Engineer: The target is an SGNH hydrolase-type esterase domain-containing protein from Actinomycetota, possibly just one domain of it, and the binder is a 65-residue minibinder.

Target sequence: MKTVKIVFVGDSITAYGNWAAVIDFAEVLNFSVPGGSTDELFTAIPEILASKPDLISVLIGTNDFGNPEINREGSDVGARVIAIVNEFKAKLPSAKIILHTILPRGLEASGVDLRPRVIAANDYIKAHVPNDVELIDLWPIFVAPDGLSLADGFVKPDEPVLKLHLNEEGYREWITVLLPRLQRMVKSN

Starting binder: VSLIQESKVTNPEDIERLKRLKEEEAITAQQIVEVAESGDGDLPLLIRLWRRYIFLKRAIYRLEN

Structure prediction before any mutation:
Amino acid sequence: MKTVKIVFVGDSITAYGNWAAVIDFAEVLNFSVPGGSTDELFTAIPEILASKPDLISVLIGTNDFGNPEINREGSDVGARVIAIVNEFKAKLPSAKIILHTILPRGLEASGVDLRPRVIAANDYIKAHVPNDVELIDLWPIFVAPDGLSLADGFVKPDEPVLKLHLNEEGYREWITVLLPRLQRMVKSN
Amino acid sequence: VSLIQESKVTNPEDIERLKRLKEEEAITAQQIVEVAESGDGDLPLLIRLWRRYIFLKRAIYRLEN
Repeated sequence: MKTVKIVFVGDSITAYGNWAAVIDFAEVLNFSVPGGSTDELFTAIPEILASKPDLISVLIGTNDFGNPEINREGSDVGARVIAIVNEFKAKLPSAKIILHTILPRGLEASGVDLRPRVIAANDYIKAHVPNDVELIDLWPIFVAPDGLSLADGFVKPDEPVLKLHLNEEGYREWITVLLPRLQRMVKSN
Repeated sequence: VSLIQESKVTNPEDIERLKRLKEEEAITAQQIVEVAESGDGDLPLLIRLWRRYIFLKRAIYRLEN
């Protein structure tokens, strides 16, 4: 029986997760790049495809808003996320795909509230995700009672510019949702 | 086991390099906050600081892994 290969694709939120330590039933690769935007993920697609994954876990988009050089609108980012997923589907039709919605975040540099753009991107993602892609909607899991912010219990407090990184409790909550999905999807191979 | 990625660095030279990179990252992050909060609208400076900040984060990540 061949070892299933799971690849993680995203930015710092995914990069900092200790996925290989908690996923002992598959080979795990992490292509995530700190500060990565959808631009970096598009550039990385050939490398990701060359790894020949059986399952691809995707979380990307928040840096399209937070990077002052990029500064995209929410629906534009949502469309870019869907385009990335569609490229994986086209080039690896046998691979299974998990797509995560973008996490709630705090305010960003310049004092401009970018959180409505995250909501708009997630609305687009939920409306356009292909039926055969496993969507995990992270937003209701992590959002504070105000409906906008990352809940205080999940925040890594020591990054003054990026107020969206997860603490241990945040990764535990994510793993609680993600791990059973991964186990079921691997077994159906 | 920690659910957050832990440093794999054991070499004393690399531990010291990592410490210096993290110090520079923290300084750069503070500079970004100060520029953003000033309200001067110095976008070129903010972009340069962001580029350095992301460069430092990526350098730290590569060294730790």

What is the site like?

Analyst: It is mostly loops, with some helix. The binder's N-terminal loop lies along target Tyr16, Asn18, Glu168 and Tyr171. Its second helix spans target Pro34, Glu40, Pro68, Glu69 and Leu162, while its first touches target Ala109. The structures here are computed, so every binding effect is a prediction rather than a measurement.

Engineer: What does the binder candidate p.Leu3Phe + p.Ala36Tyr do?

Analyst: It is predicted to strengthen binding, and becomes the baseline. Phe3 keeps leucine's backbone hydrogen bonds and its packing against target Tyr171 and Arg172, and extends to Val22 and Ile175. Tyr36 rests on target Ser110 instead of Ala109. The ring at position 3 plausibly covers more nonpolar surface, but neither substitution is isolated.

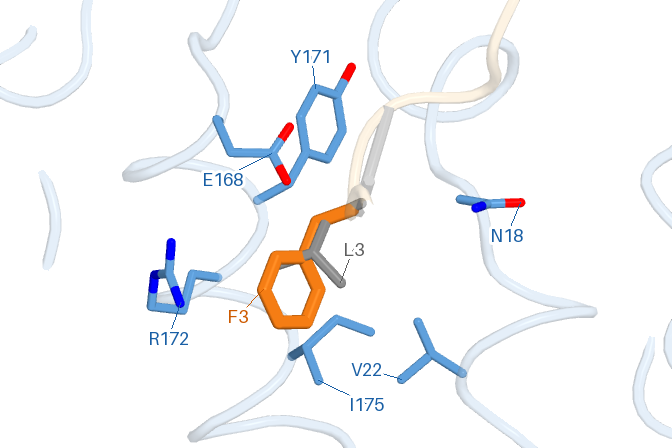
Binder p.Leu3Phe near target Val22, Tyr171, Arg172 and Ile175, with the old side chain gray, the new one orange and target residues blue. The close-ups each come from a single predicted structure, whose polar contacts are dashed; the text counts only contacts that most of the models share.

Engineer: And p.Ile4Lys + p.Tyr61Gly?

Analyst: The predicted effect is strongly negative, with no reliable bound arrangement. In the baseline, Ile4 sits against target Asn167, Glu168 and Tyr171, while Tyr61 covers Ala15, Tyr16 and Pro34 and hydrogen-bonds to the Ala15 backbone. Lysine adds charge at a packing position, and glycine removes a ring and can loosen a helix. Either could be responsible.

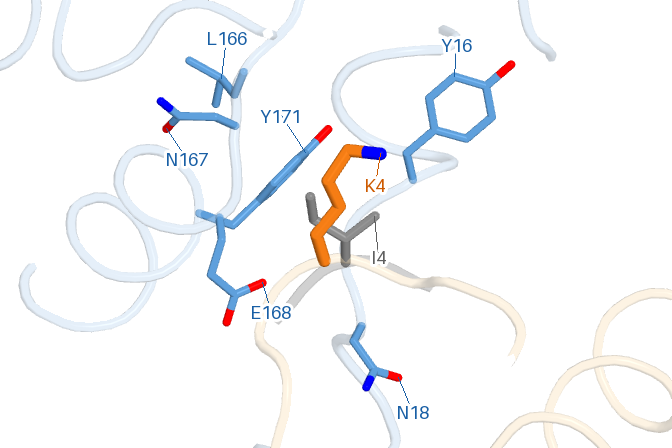
Binder p.Ile4Lys near target Asn167, Glu168 and Tyr171.

Engineer: How about p.Tyr36Phe + p.Leu46Met?

Analyst: The modelled interaction gets much weaker. Residue 36 moves from target Ser110 to Leu107 and Glu108, and residue 46 leaves target Pro68 for Ala109. Binder Tyr61 also loses its hydrogen bond to target Ala15. This suggests the binder shifts, though the cause could be either substitution.

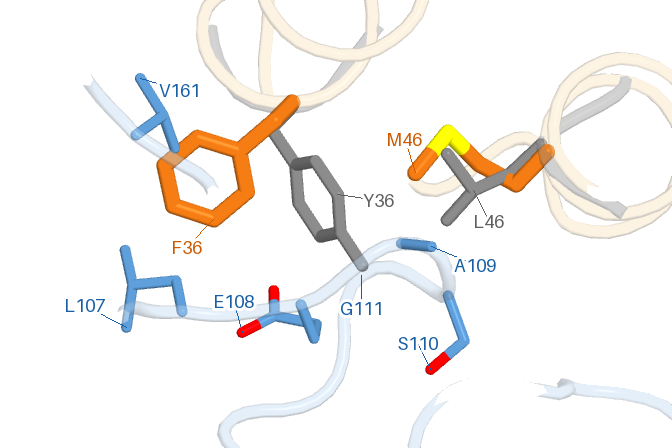
Binder p.Tyr36Phe + p.Leu46Met near target Leu107, Glu108, Ala109 and Ser110, with the old binder laid onto the new pose.

Engineer: What happens with p.Gln5Tyr?

Analyst: It is predicted to weaken binding. Like glutamine, tyrosine packs against target Tyr16 and pairs with its backbone. Elsewhere, binder Ile54 loses target Gly35, and binder Glu64 loses a hydrogen bond to Tyr16. The bulkier ring may disturb the fit, but its own contacts don't explain the loss.

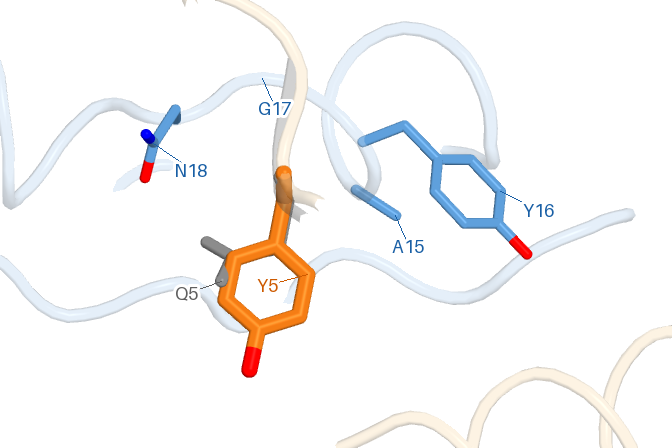
Binder p.Gln5Tyr near target Ala15, Tyr16, Gly17 and Asn18.

Engineer: What about p.Phe3Lys + p.Tyr61Glu?

Analyst: That pair is predicted to be severely damaging, and no dependable pose emerges. Charged side chains replace both the ring against target Val22, Tyr171 and Ile175 and the ring against target Tyr16 and Pro34. These largely nonpolar patches probably suit charge poorly, though the two effects can't be separated.

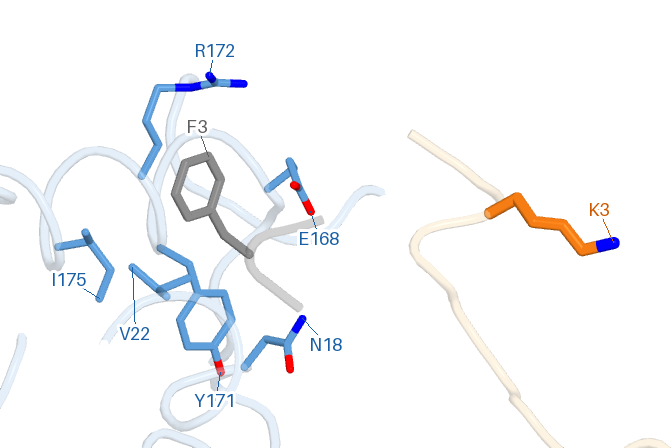
Binder p.Phe3Lys near target Val22, Tyr171 and Ile175, with the variant laid onto the baseline's pose.

Engineer: And p.Phe3Arg + p.Ile47Met?

Analyst: The predicted effect is sharply negative, and the binder's placement is uncertain. Arginine puts a positive charge where Phe3 packs beside target Arg172, which may repel it. Flexible methionine replaces branched Ile47 against target Pro68 and Glu69, and could also contribute.

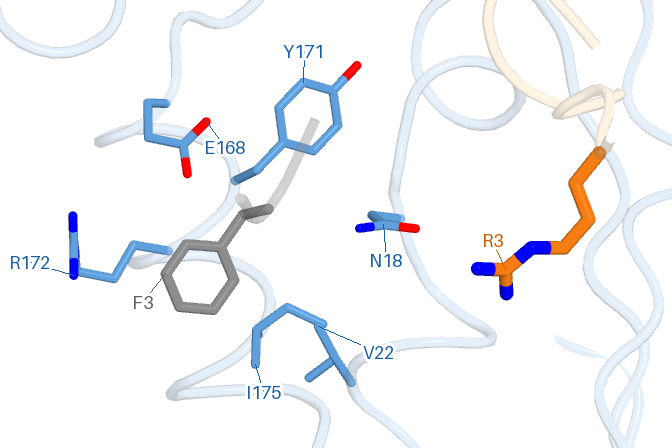
Binder p.Phe3Arg near target Tyr171, Arg172 and Ile175, with the variant laid onto the baseline's pose.

Engineer: How does p.Leu46Phe fare?

Analyst: The modelled interaction becomes far weaker, with no trustworthy pose. Leu46, in the second helix, rests on target Pro68. Phenylalanine is also hydrophobic, so I infer that this spot depends on leucine's size and shape.

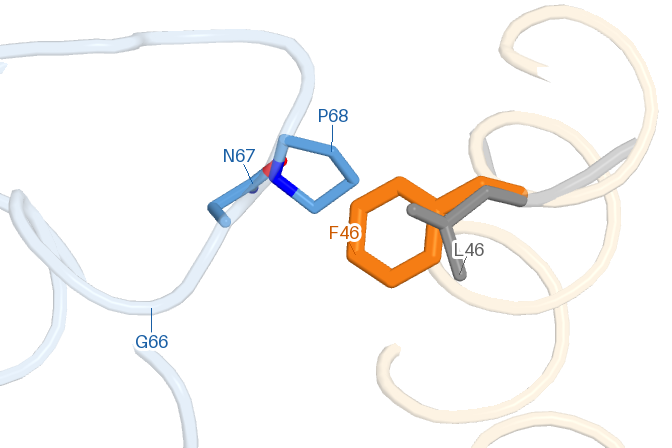
Binder p.Leu46Phe near target Gly66, Asn67 and Pro68, with the variant laid onto the baseline's pose.

Engineer: What does p.Arg58Met do?

Analyst: It is predicted to weaken binding greatly. Arg58 forms a salt bridge with target Glu40, hydrogen-bonds to the backbone of Pro34 and Gly35, and packs against target Val33 and Pro34. Methionine keeps only the Val33 contact. It has neither charge nor side-chain hydrogen-bond donors, which likely accounts for the drop.

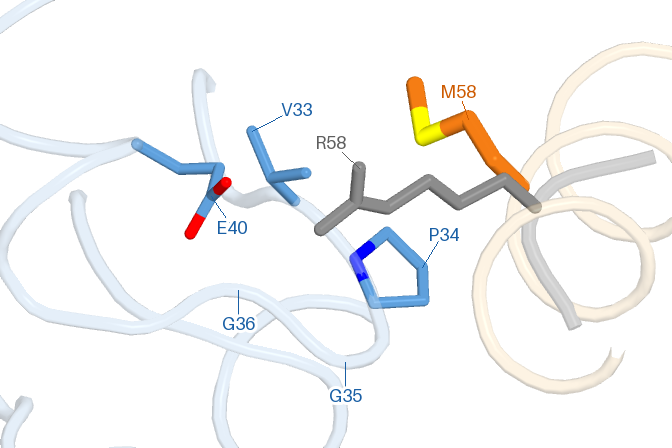
Binder p.Arg58Met near target Val33, Pro34, Gly35 and Glu40.

Engineer: And p.Lys57Met next door?

Analyst: The predicted effect is positive, so this candidate becomes the baseline. Lys57 only grazes target Pro34, while methionine lightly brushes Ser12, Tyr16, Pro34, Gly35 and His165. Binder Val33 also trades target Ala109 for Val161 and Leu162. An uncharged chain may be easier to bury here, though such faint contacts leave that tentative.

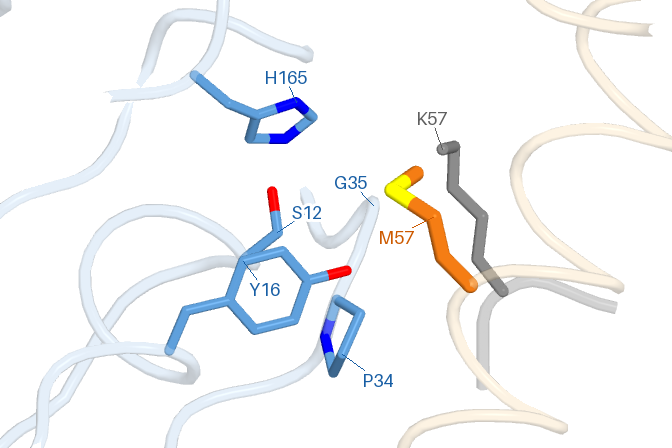
Binder p.Lys57Met near target Ser12, Tyr16, Pro34, Gly35 and His165.

Engineer: What about p.Ile32Thr + p.Arg58Asn?

Analyst: Together they are predicted to be highly damaging. In the first helix, Thr32 meets target Ala109, where isoleucine has no consistent partner. Asn58 keeps the packing and backbone hydrogen bond at target Pro34 but loses the Glu40 salt bridge, and binder Leu46 slips off target Pro68. The missing charge is a likely factor, although threonine may share the blame.

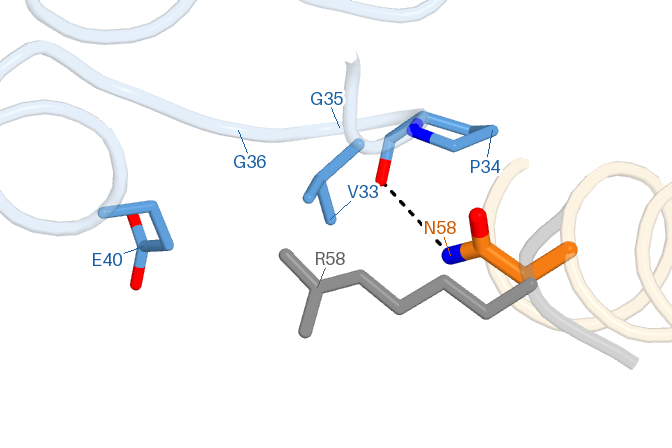
Binder p.Arg58Asn near target Pro34, Gly35 and Glu40.

Engineer: How does p.Gln5Asn compare?

Analyst: It is predicted to be tolerated, with no real gain, so the baseline stays. Asparagine preserves both the packing and the backbone hydrogen bond with target Tyr16. A shorter amide seems sufficient, since that bond needs no side chain.

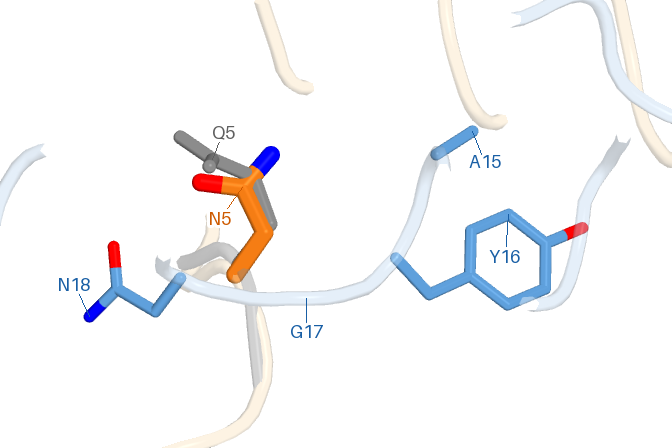
Binder p.Gln5Asn near target Tyr16, Gly17 and Asn18.

Engineer: And p.Tyr36Arg?

Analyst: The modelled interaction is about unchanged, and tyrosine stays. In this baseline it lies against target Leu107 and Ala109. Arginine instead forms a salt bridge with Glu108, hydrogen-bonds to the Gly66 backbone and touches Ser110 and Val112. Binder Tyr53 meanwhile loses a hydrogen bond to target Glu159, so gains and losses may cancel.

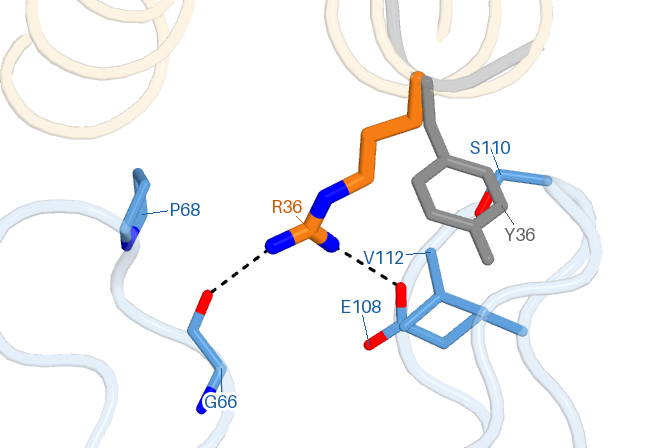
Binder p.Tyr36Arg near target Gly66, Glu108, Ser110 and Val112, with the old binder laid onto the new pose.

Engineer: What comes of p.Ile4Val + p.Glu25Tyr?

Analyst: The predicted effect is neutral, and neither is carried forward. Valine gives up target Asn167 but still packs against Glu168 and Tyr171, and makes a backbone hydrogen bond to Glu168. Binder Glu25 scarcely reaches target Tyr16, and Tyr25 finds no lasting partner. A smaller branched residue appears adequate at position 4.

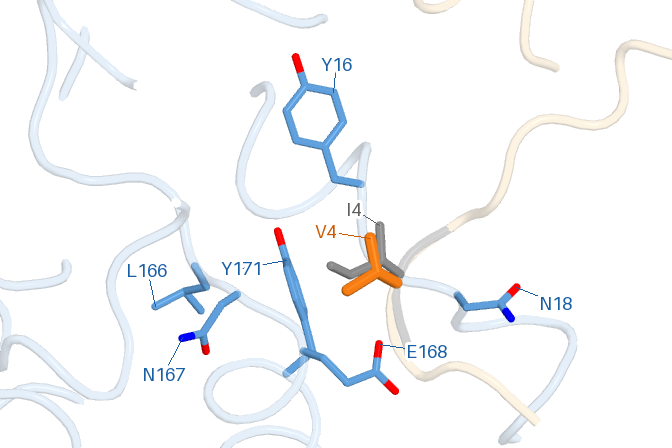
Binder p.Ile4Val near target Asn167, Glu168 and Tyr171.

Engineer: How about p.Tyr53Phe?

Analyst: This substitution is predicted to be advantageous, and joins the baseline. Removing the hydroxyl ends the hydrogen bond to target Glu159, and the ring moves from Leu162 to Val161. Binder Ile32 and Trp50 also gain contact with Val161, while binder Val33 shifts to target Pro160. This nonpolar cluster probably outweighs the lost bond.

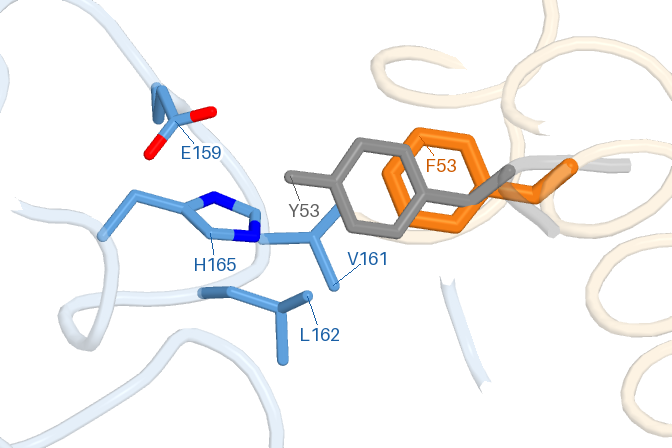
Binder p.Tyr53Phe near target Glu159, Val161 and Leu162.

Engineer: And p.Val33Ala + p.Arg58Tyr?

Analyst: The modelled interaction gets weaker. Tyr58 only skims target Pro34, losing arginine's backbone hydrogen bond there and its Glu40 salt bridge. Binder residue 33 moves from target Pro160 to Val161, which binder Ile32 and Trp50 leave. Binder Glu25 gains a salt bridge with target Lys156, apparently too little to compensate. Either substitution may contribute.

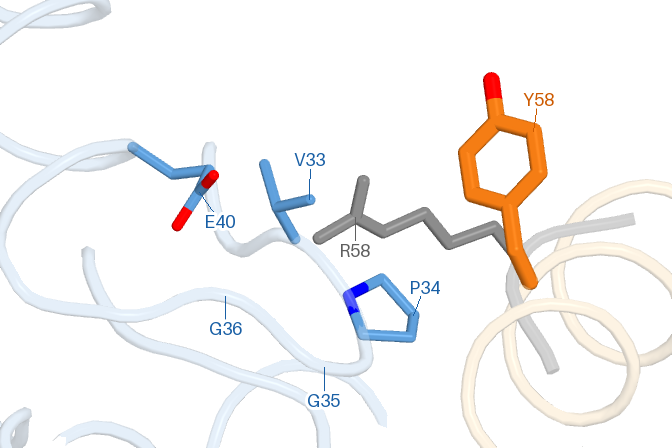
Binder p.Arg58Tyr near target Val33, Pro34 and Glu40.

Engineer: What does p.Trp50Tyr do?

Analyst: It is predicted to weaken binding. Trp50 bridges target Pro68 on one loop and Val161 and Leu162 on another. Tyrosine contacts only the first loop, at Gly66, Asn67 and Pro68, suggesting that the larger indole is needed to span both.

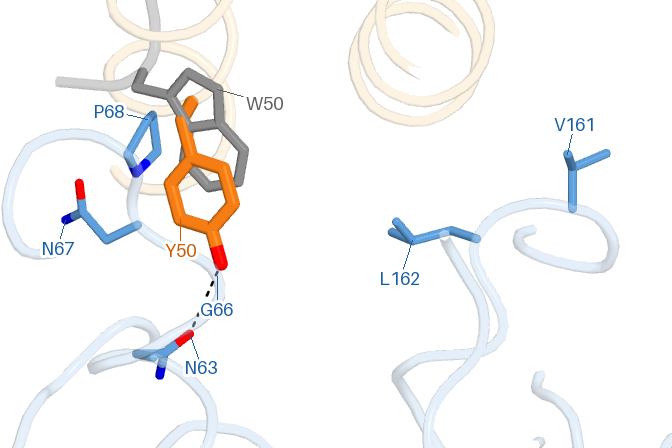
Binder p.Trp50Tyr near target Gly66, Asn67, Pro68, Val161 and Leu162.

Engineer: Which design is best overall?

Analyst: The one carrying p.Leu3Phe + p.Ala36Tyr + p.Tyr53Phe + p.Lys57Met. Its modelled interface is confident, and its predicted binding is much stronger than the starting binder's.

Final binder: VSFIQESKVTNPEDIERLKRLKEEEAITAQQIVEVYESGDGDLPLLIRLWRRFIFLMRAIYRLEN

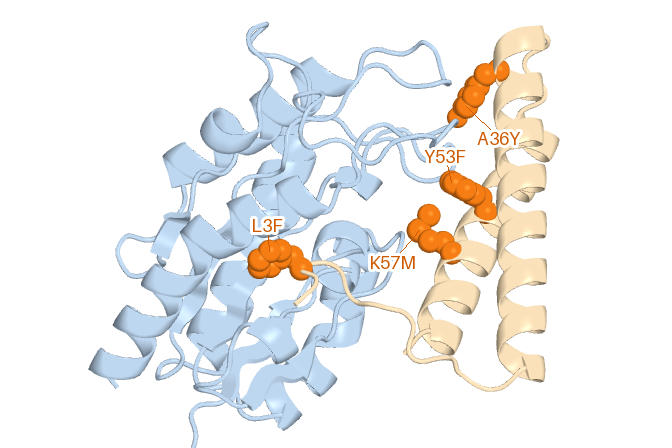
The whole final complex, with the target pale blue, the binder pale orange and side chains that differ from the start as orange spheres.

Engineer: So what does this target want from a binder?

Analyst: The predictions favor an N-terminal loop that hydrogen-bonds through its backbone to target Tyr16, Asn18 and Glu168. There they favor phenylalanine at binder position 3, a branched hydrophobic residue at 4 and an amide at 5.

Along the second helix, they favor Leu46 against target Pro68, Trp50 spanning two target loops, Phe53 on target Val161, uncharged Met57 beside target Pro34, and Arg58 paired with target Glu40. Binder Tyr61 covers target Tyr16 and Pro34, and position 36 accepts tyrosine or arginine.

They argue against removing the charge at 58, placing tyrosine at 5 or phenylalanine at 46, and shrinking the ring at 50. Charge at 3 or 4 and loss of the ring at 61 also look best avoided, though that evidence comes only from paired substitutions.